Student: The target is an ArsR family transcriptional regulator from Micrococcales: MKDELPTGLVLSDVKAELFKSMGHPVRIQVLEMLADGPVAVSRLRDDTGLEPSNLSQHLGVLRRQRLVIPSRQDGRLFYELSCPEVSSLLLSARSLLGTVLQSTRLTLKSVDVPAKEAVGH

The starting antibody Fv is: VH: QVQLQQSGPRLVRPSQTLSLTCAISGDSDIFGYYSWSWIRQSPSRGLEWLGRTFSWDPSLNKYAVSVESRITVNPDTSRNQFTLQLNSVTPEDTALYYCARIDYASFGRPRKFYWGQGTLVTVSS VL: QSALTQPASVSGSPGQSITISCTGTSSDMGDDSDVHWYQQHPDKAPKVLLYEVSIRASGVSSRFSGSKSGNTASLTISGLQAEDQADYHCQSTTSNNRRVFGGGTKLTVL

Backbone model:
């Protein structure tokens, strides 16, 4: 987009809204399933186990934030990521979680665990 | 490299509970999405899907209508295993029982399908 | 009894193409149902050939192809070979997120 953000928008609010739209386990799962190209809605439903109306609601949230794009091919409805940056963001989040979990494990290992109910034995 | 190993009794008496376990080895992806299924096969009914559970949300579990009142499926990710309990069995539950797993595709990781070796269970007195 | 209808048997000669059909109701095999195909040799577990109608599982020959029109899915095996002699099963995900199998088809290579 060649234009700057519309008048009155605060960039931190825009970023927050983007993360809120992604911030549900189902929506993260759907985005990750779309990382390698378009996927039929029937396959998304089968792979998530969700009822059609529930999946449609989550896809609506993602579509309104322009994270996914619907298309029809031979009468079937498909979704795909709007741009490759969506996939890159999710991969970065996965890498960050790997680091955080590794750090948390090391911290827990260095702390002595108090003996619980040792007096009772 | 994922492998499924089944265990459980081969003979069960009518009215008892059939209990089968499926152990998985070689799985190291803590961020993966996968599902577990039990399927059985008999000469008279062919293949019959019994149920599916999802690794991320057990509230999404579904069971075949024919067994839903009698079936319990318990994934145990801490032990890398998945169990089937089928209550109040009859001779019509005699079948070859399979466990199966689907690893769902994401981030260039392809969809993969795994089946256990099968366990023939006979229900008779 | 099976929710999906398959022919009980099909035969063909080496090098020919054959097609196995799988038909169900709209709730079992409608527009929103995914279809999987399995090959099963005697005394072995089923092996996935195709998923989502036409996507080949890893290591499956391009001789196997799939399609779906209306409430009928089809598995086509081209260039028939002796090792293709097996049982073939279709499975769909129903509109209520359950799965159902067809009755199975025995393929004989003549």

Tutor: All structures and binding outcomes here are predictions from computed complexes, not measurements.

Student: Numbering each chain sequentially, with H: for heavy, L: for light and no prefix for the target, what does H:R111Y do?

Tutor: H:Arg111 in CDR-H3 forms a salt bridge with Asp47, while lying near the like-charged Arg43. Tyrosine is predicted to weaken binding greatly, so the starting design remains our template, the best so far. No reliable pose emerges. Pairing with Asp47 probably matters more than relieving repulsion from Arg43.

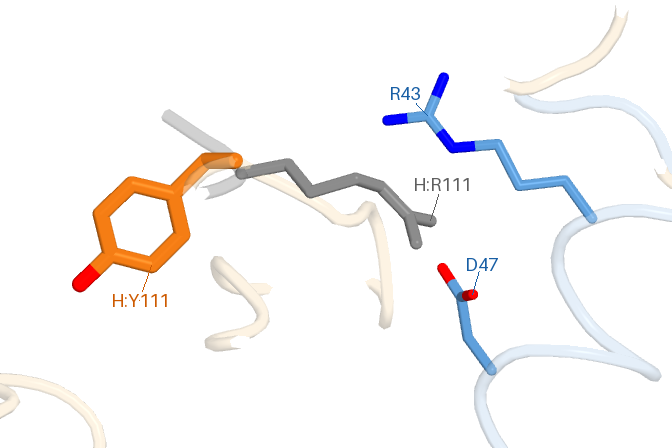
H:R111Y is overlaid on the template's pose, with the old side chain gray, the new one orange, and target residues Arg43 and Asp47 blue. Throughout, dashed lines are the polar contacts of just the one model drawn; the text goes by what most predictions agree on, which may be fewer bonds.

Student: What about L:T93R in CDR-L3?

Tutor: L:Thr93 rests against Asp46 and hydrogen-bonds to it. Arginine is expected to hurt badly and is dropped. The complex cannot be modeled with confidence. Despite its complementary charge, arginine may be too long for this spot.

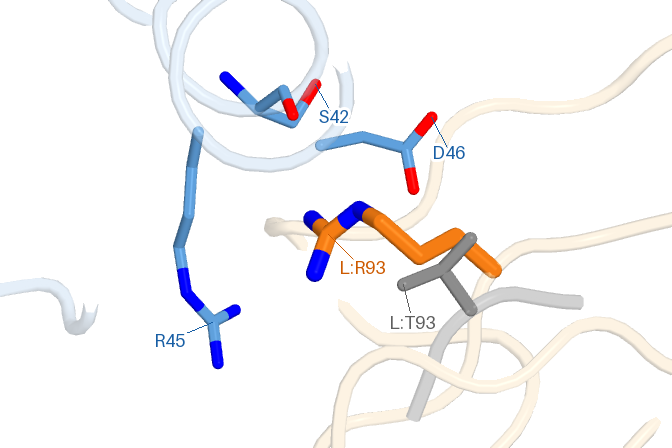
L:T93R is shown with Ser42, Arg45 and Asp46.

Student: And L:V53I in CDR-L2?

Tutor: L:Val53 has no consistent contact with the target. Isoleucine is predicted to stabilize the complex, and this becomes the template. The pose shifts and L:Ile53 lies against Arg76, suggesting that one extra carbon brings it within reach.

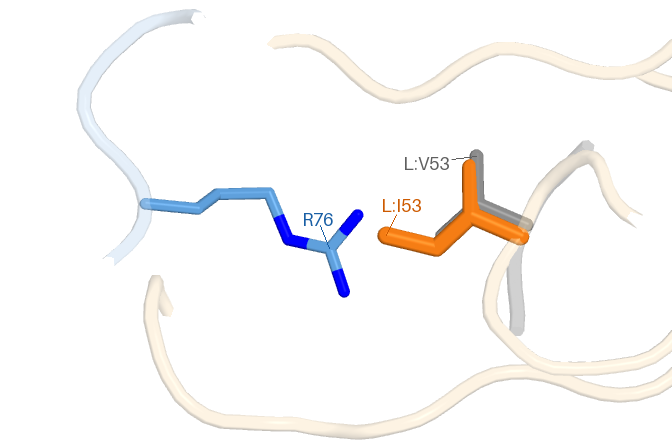
L:V53I appears beside Arg76.

Student: How do H:F31V, H:R52Y, H:W56M and L:N97T fare together?

Tutor: H:Phe31 in CDR-H1 contacts Arg94 and Leu97. In CDR-H2, H:Arg52 holds Asp46 by a salt bridge and a backbone hydrogen bond, while H:Trp56 hydrogen-bonds to Gln29 and touches Thr48. L:Asn97 in CDR-L3 hydrogen-bonds to Arg45 and the backbone of Gly49 and Leu50. The set is predicted to destabilize the complex severely, so the template stays. There is no dependable pose. Losing several polar links at once is a plausible cause, but no single mutation can be blamed.

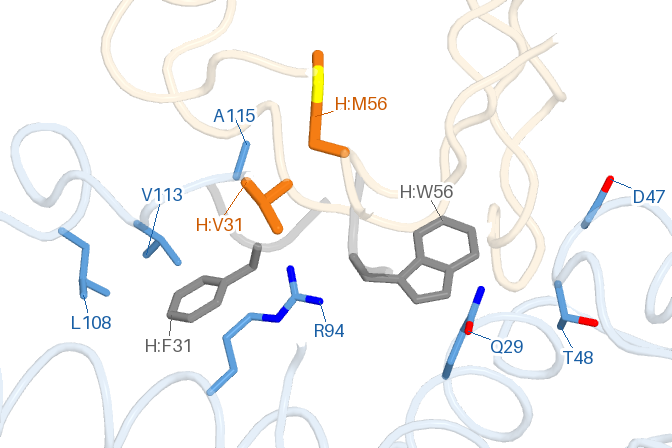
H:F31V and H:W56M are overlaid on the template's pose, with Gln29, Thr48 and Arg94 among the residues drawn.

Student: What happens with H:S106G?

Tutor: H:Ser106 in CDR-H3 only grazes Glu32, Asp36 and Arg94. Glycine is expected to hurt and is not kept. It still brushes Glu32 and Asp36, so the contacts explain little. Perhaps it makes the loop too flexible.

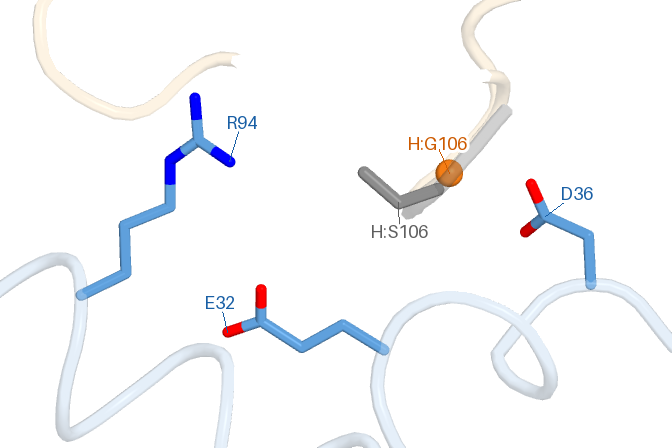
H:S106G is shown with Glu32, Asp36 and Arg94.

Student: And H:I30P in CDR-H1?

Tutor: H:Ile30 makes no lasting target contact. Proline is predicted to weaken binding sharply, and the template stands. The variant has no trustworthy pose. Proline restricts the backbone and removes its amide hydrogen, which could distort the loop carrying H:Phe31 and H:Tyr33.

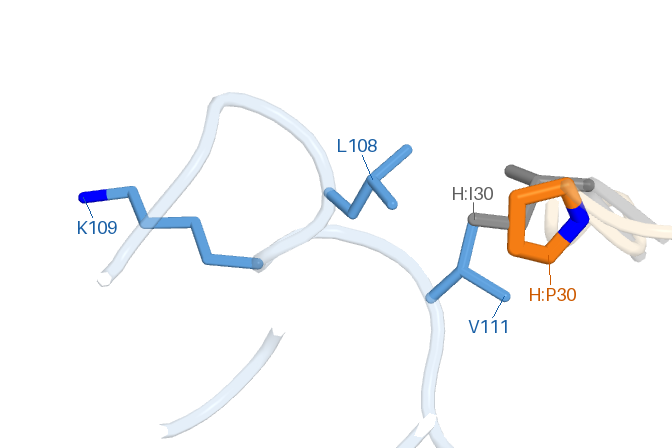
H:I30P is drawn with Leu108, Lys109 and Val111.

Student: What does H:Y33L do in that same loop?

Tutor: H:Tyr33 lies against Gln29 and Glu32 and hydrogen-bonds to the latter. Leucine is expected to hurt a great deal, so tyrosine stays. Placement on the target becomes uncertain. Leucine has neither the ring nor the hydroxyl, and probably suits this polar stretch of helix poorly.

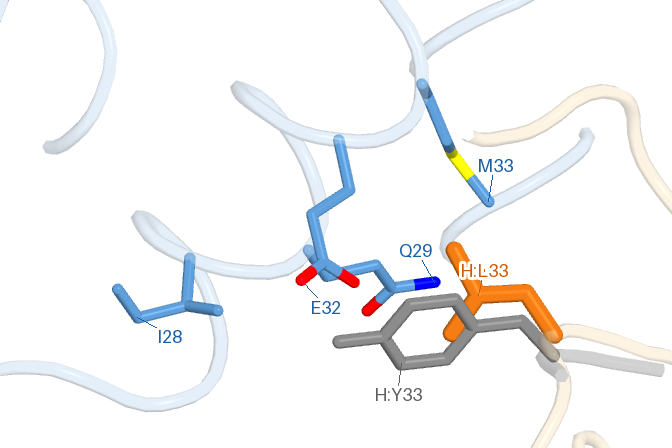
H:Y33L is overlaid on the template's pose near Ile28, Gln29, Glu32 and Met33.

Student: How about L:T93W?

Tutor: This replaces the threonine that touches and hydrogen-bonds to Asp46. Tryptophan is predicted to destabilize the complex greatly and is discarded. Again no convincing pose appears. With two chemically different large residues faring poorly, the position seems to need a small polar one.

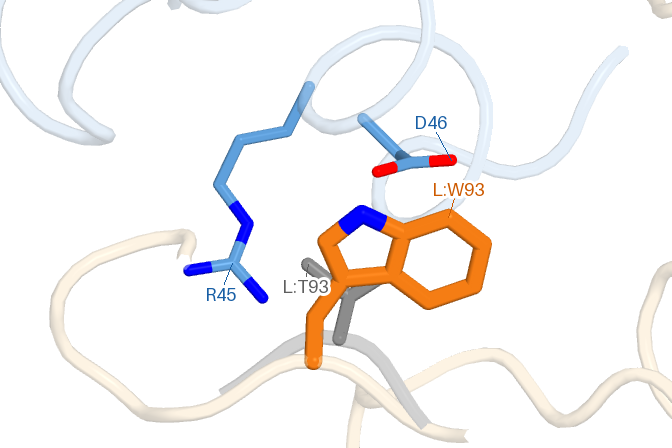
L:T93W is overlaid on the template's pose beside Arg45 and Asp46.

Student: What comes of combining H:F54H, H:W56K, H:P58A and H:Y104R?

Tutor: In CDR-H2, H:Phe54 covers Thr48 and Gly49, H:Trp56 engages Gln29 and Thr48, and H:Pro58 has no regular partner. H:Tyr104 in CDR-H3 sits against Met33 and Asp47. Together the mutations are predicted to weaken binding, leaving the template unchanged.

In a shifted pose, H:His54 hydrogen-bonds to the Thr48 backbone and H:Arg104 forms a salt bridge with Asp47, as does L:Asp34 with Arg76. However, H:Lys56 and H:Ala58 hold nothing steadily, and the Met33 contact and the H:Gly108 backbone bond to Asp36 are lost. The new polar links may not repay the lost aromatic packing, though the effects cannot be separated.

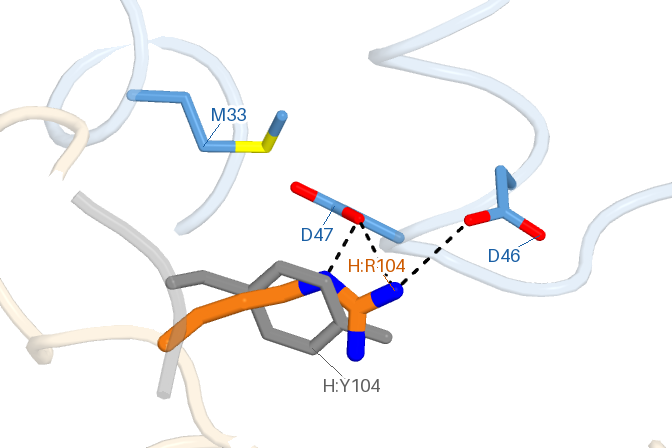
H:Y104R is shown with Met33, Asp46 and Asp47.

Student: And the round with H:F31G, H:S106I, H:R111D and L:I55L?

Tutor: H:Phe31 contacts Arg94 and Leu97, and H:Arg111 pairs with Asp47. H:Ser106 skims Glu32, Asp36 and Arg94, and L:Ile55 in CDR-L2 just reaches Arg43. This combination is expected to hurt severely and is set aside. It yields no reliable pose. An aspartate facing Asp47 should be repelled, but the other mutations may contribute too.

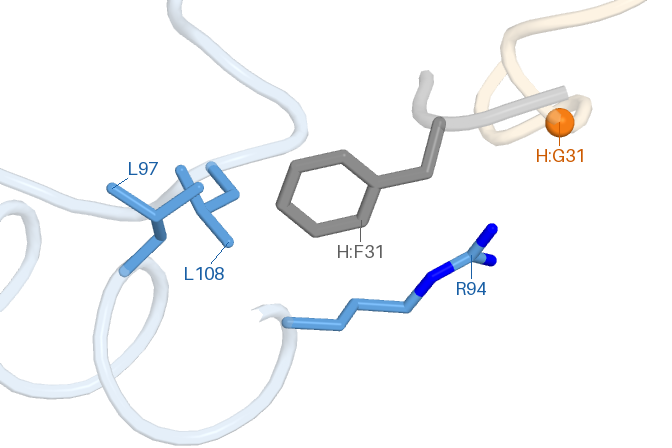
H:F31G is overlaid on the template's pose with Arg94, Leu97 and Leu108.

Student: What about H:F31L, H:S106V, L:S33F and L:S95R?

Tutor: H:Phe31 and H:Ser106 have the contacts just described. L:Ser33 in CDR-L1 lightly touches Ser42 and Arg45, and L:Ser95 in CDR-L3 grazes Arg45. The set is predicted to strengthen binding, and all four enter the template.

The pose moves, with H:Leu31 against Leu101 and H:Val106 against Glu32, while L:Phe33 and L:Arg95 make only glancing contact. L:Tyr51 now meets Arg43 and L:Asn97 rests on Gly49, although H:Arg52 loses its packing against Asp46. A better overall fit is plausible, but no mutation earns the credit alone.

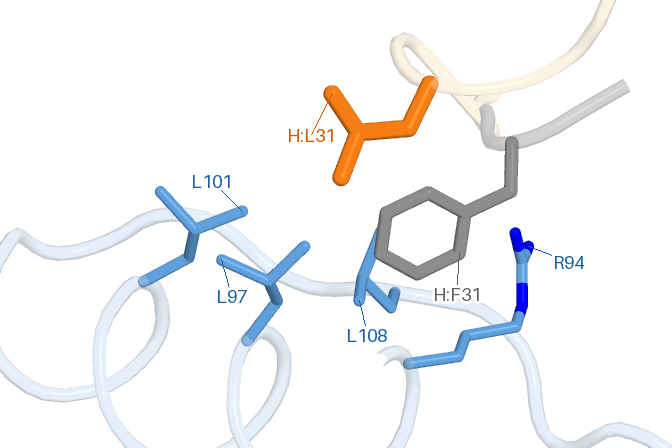
H:F31L appears with Arg94, Leu97, Leu101 and Leu108.

Student: What does L:D34S do in CDR-L1?

Tutor: L:Asp34 touches Ser42 and Asp46, putting two negative charges close together. Serine is expected to help and joins the template. It still touches Asp46 and hydrogen-bonds to the Ser42 backbone. Nearby, L:His36 gains a hydrogen bond to Asp46, and L:Ile55 settles against Arg43. L:Glu52 trades its Ala40 contacts and Arg43 salt bridge for a hydrogen bond to Ser42. Relief of charge repulsion is the likely benefit.

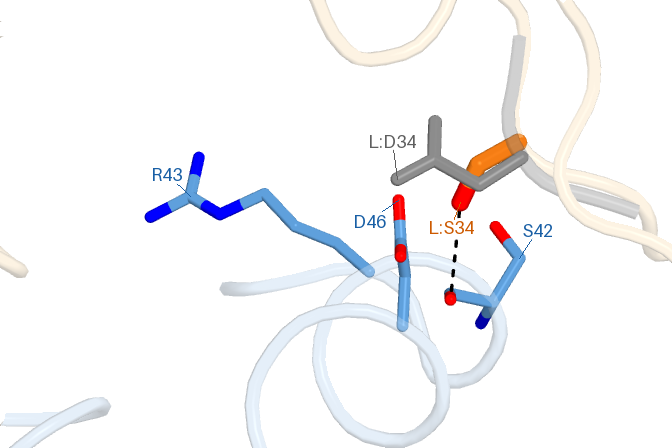
L:D34S is shown with Ser42, Arg43 and Asp46.

Student: And L:S34E at the same position?

Tutor: L:Ser34 has that backbone bond to Ser42 and contact with Asp46. Glutamate is predicted to destabilize the complex greatly, so serine stays. L:Glu34 hydrogen-bonds to Ser42 and the Arg43 backbone and forms a salt bridge with Arg76, while L:Glu52 loses its bond to Ser42 and L:Ile55 its packing with Arg43. These contacts alone don't explain so large a drop. Since serine outperforms both acids, negative charge or extra bulk may be costly here.

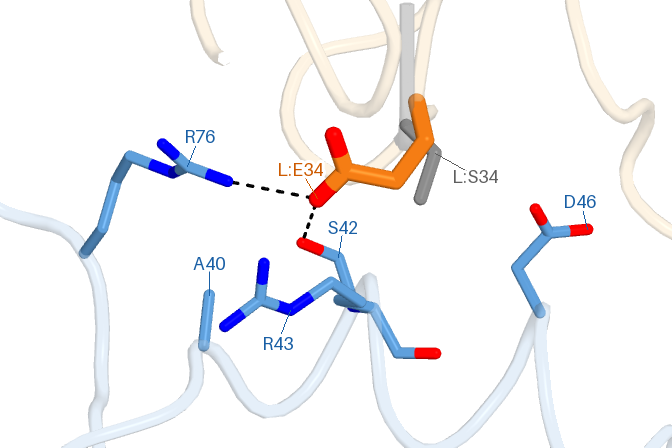
L:S34E is drawn with Ala40, Ser42, Arg43, Asp46 and Arg76.

Student: How does H:P58R fare?

Tutor: H:Pro58 has no persistent target contact. Arginine is predicted to leave binding about the same, and the template keeps proline. The new side chain finds no steady partner either, which probably explains the indifference.

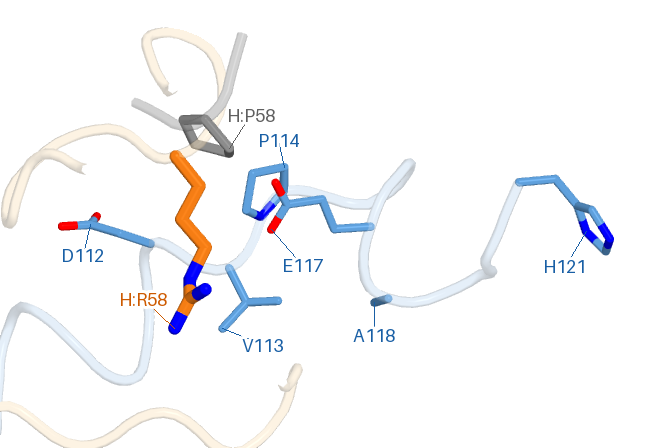
H:P58R is shown with target residues including Asp112, Pro114 and Glu117.

Student: What about H:L31Y, H:S55W, L:E52Q and L:R95I together?

Tutor: H:Leu31 contacts Leu101, H:Ser55 in CDR-H2 has no regular partner, and L:Arg95 brushes Glu51 and Pro52. L:Glu52 in CDR-L2 hydrogen-bonds to Ser42, lies against Arg43 and pairs with Arg76. These mutations are predicted to weaken binding drastically and are not adopted. No credible pose results. Losing the Arg76 salt bridge or adding bulky rings could be responsible, but this round cannot distinguish them.

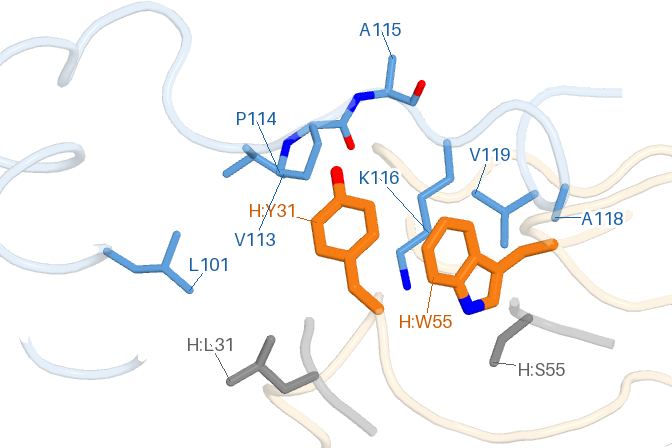
H:L31Y and H:S55W are overlaid on the template's pose, with Leu101, Val113 and Pro114 among the residues drawn.

Student: Which design is best overall?

Tutor: The one carrying H:F31L, H:S106V, L:S33F, L:D34S, L:V53I and L:S95R. Together they are predicted to strengthen binding greatly over the start, with a confidently modeled interface. Its sequence is: VH: QVQLQQSGPRLVRPSQTLSLTCAISGDSDILGYYSWSWIRQSPSRGLEWLGRTFSWDPSLNKYAVSVESRITVNPDTSRNQFTLQLNSVTPEDTALYYCARIDYAVFGRPRKFYWGQGTLVTVSS VL: QSALTQPASVSGSPGQSITISCTGTSSDMGDDFSVHWYQQHPDKAPKVLLYEISIRASGVSSRFSGSKSGNTASLTISGLQAEDQADYHCQSTTRNNRRVFGGGTKLTVL

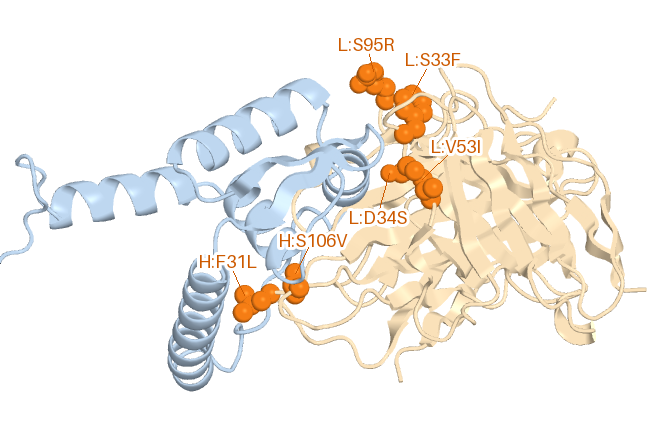
The final complex shows the target in pale blue and the binder in pale orange, with side chains that differ from the start as orange spheres.

Student: So what does this target want from a binder?

Tutor: The predictions favor positive and small polar partners around Asp46 and Asp47. H:Arg52 and L:Arg99 pair with Asp46, H:Arg111 pairs with Asp47, and L:Thr93, L:His36 and L:Ser34 fit closely around Asp46. The neighboring basic patch of Arg43 and Arg76 takes an acid, L:Glu52, flanked by the nonpolar L:Ile53 and L:Ile55.

They also favor aromatic side chains on the helix from Gln29 to Ala35: H:Tyr33 and H:Trp56, which add hydrogen bonds, along with H:Tyr104 and H:Phe107. That phenylalanine also reaches Leu90, Leu91 and Arg94, though no round tests it. Single mutations give the clearest support for H:Tyr33, H:Arg111, L:Ser34, L:Ile53 and L:Thr93.

The predictions argue against an acid at L:34, large residues at L:93, proline at H:30 and glycine at H:106, and against assuming that a new salt bridge makes a better design.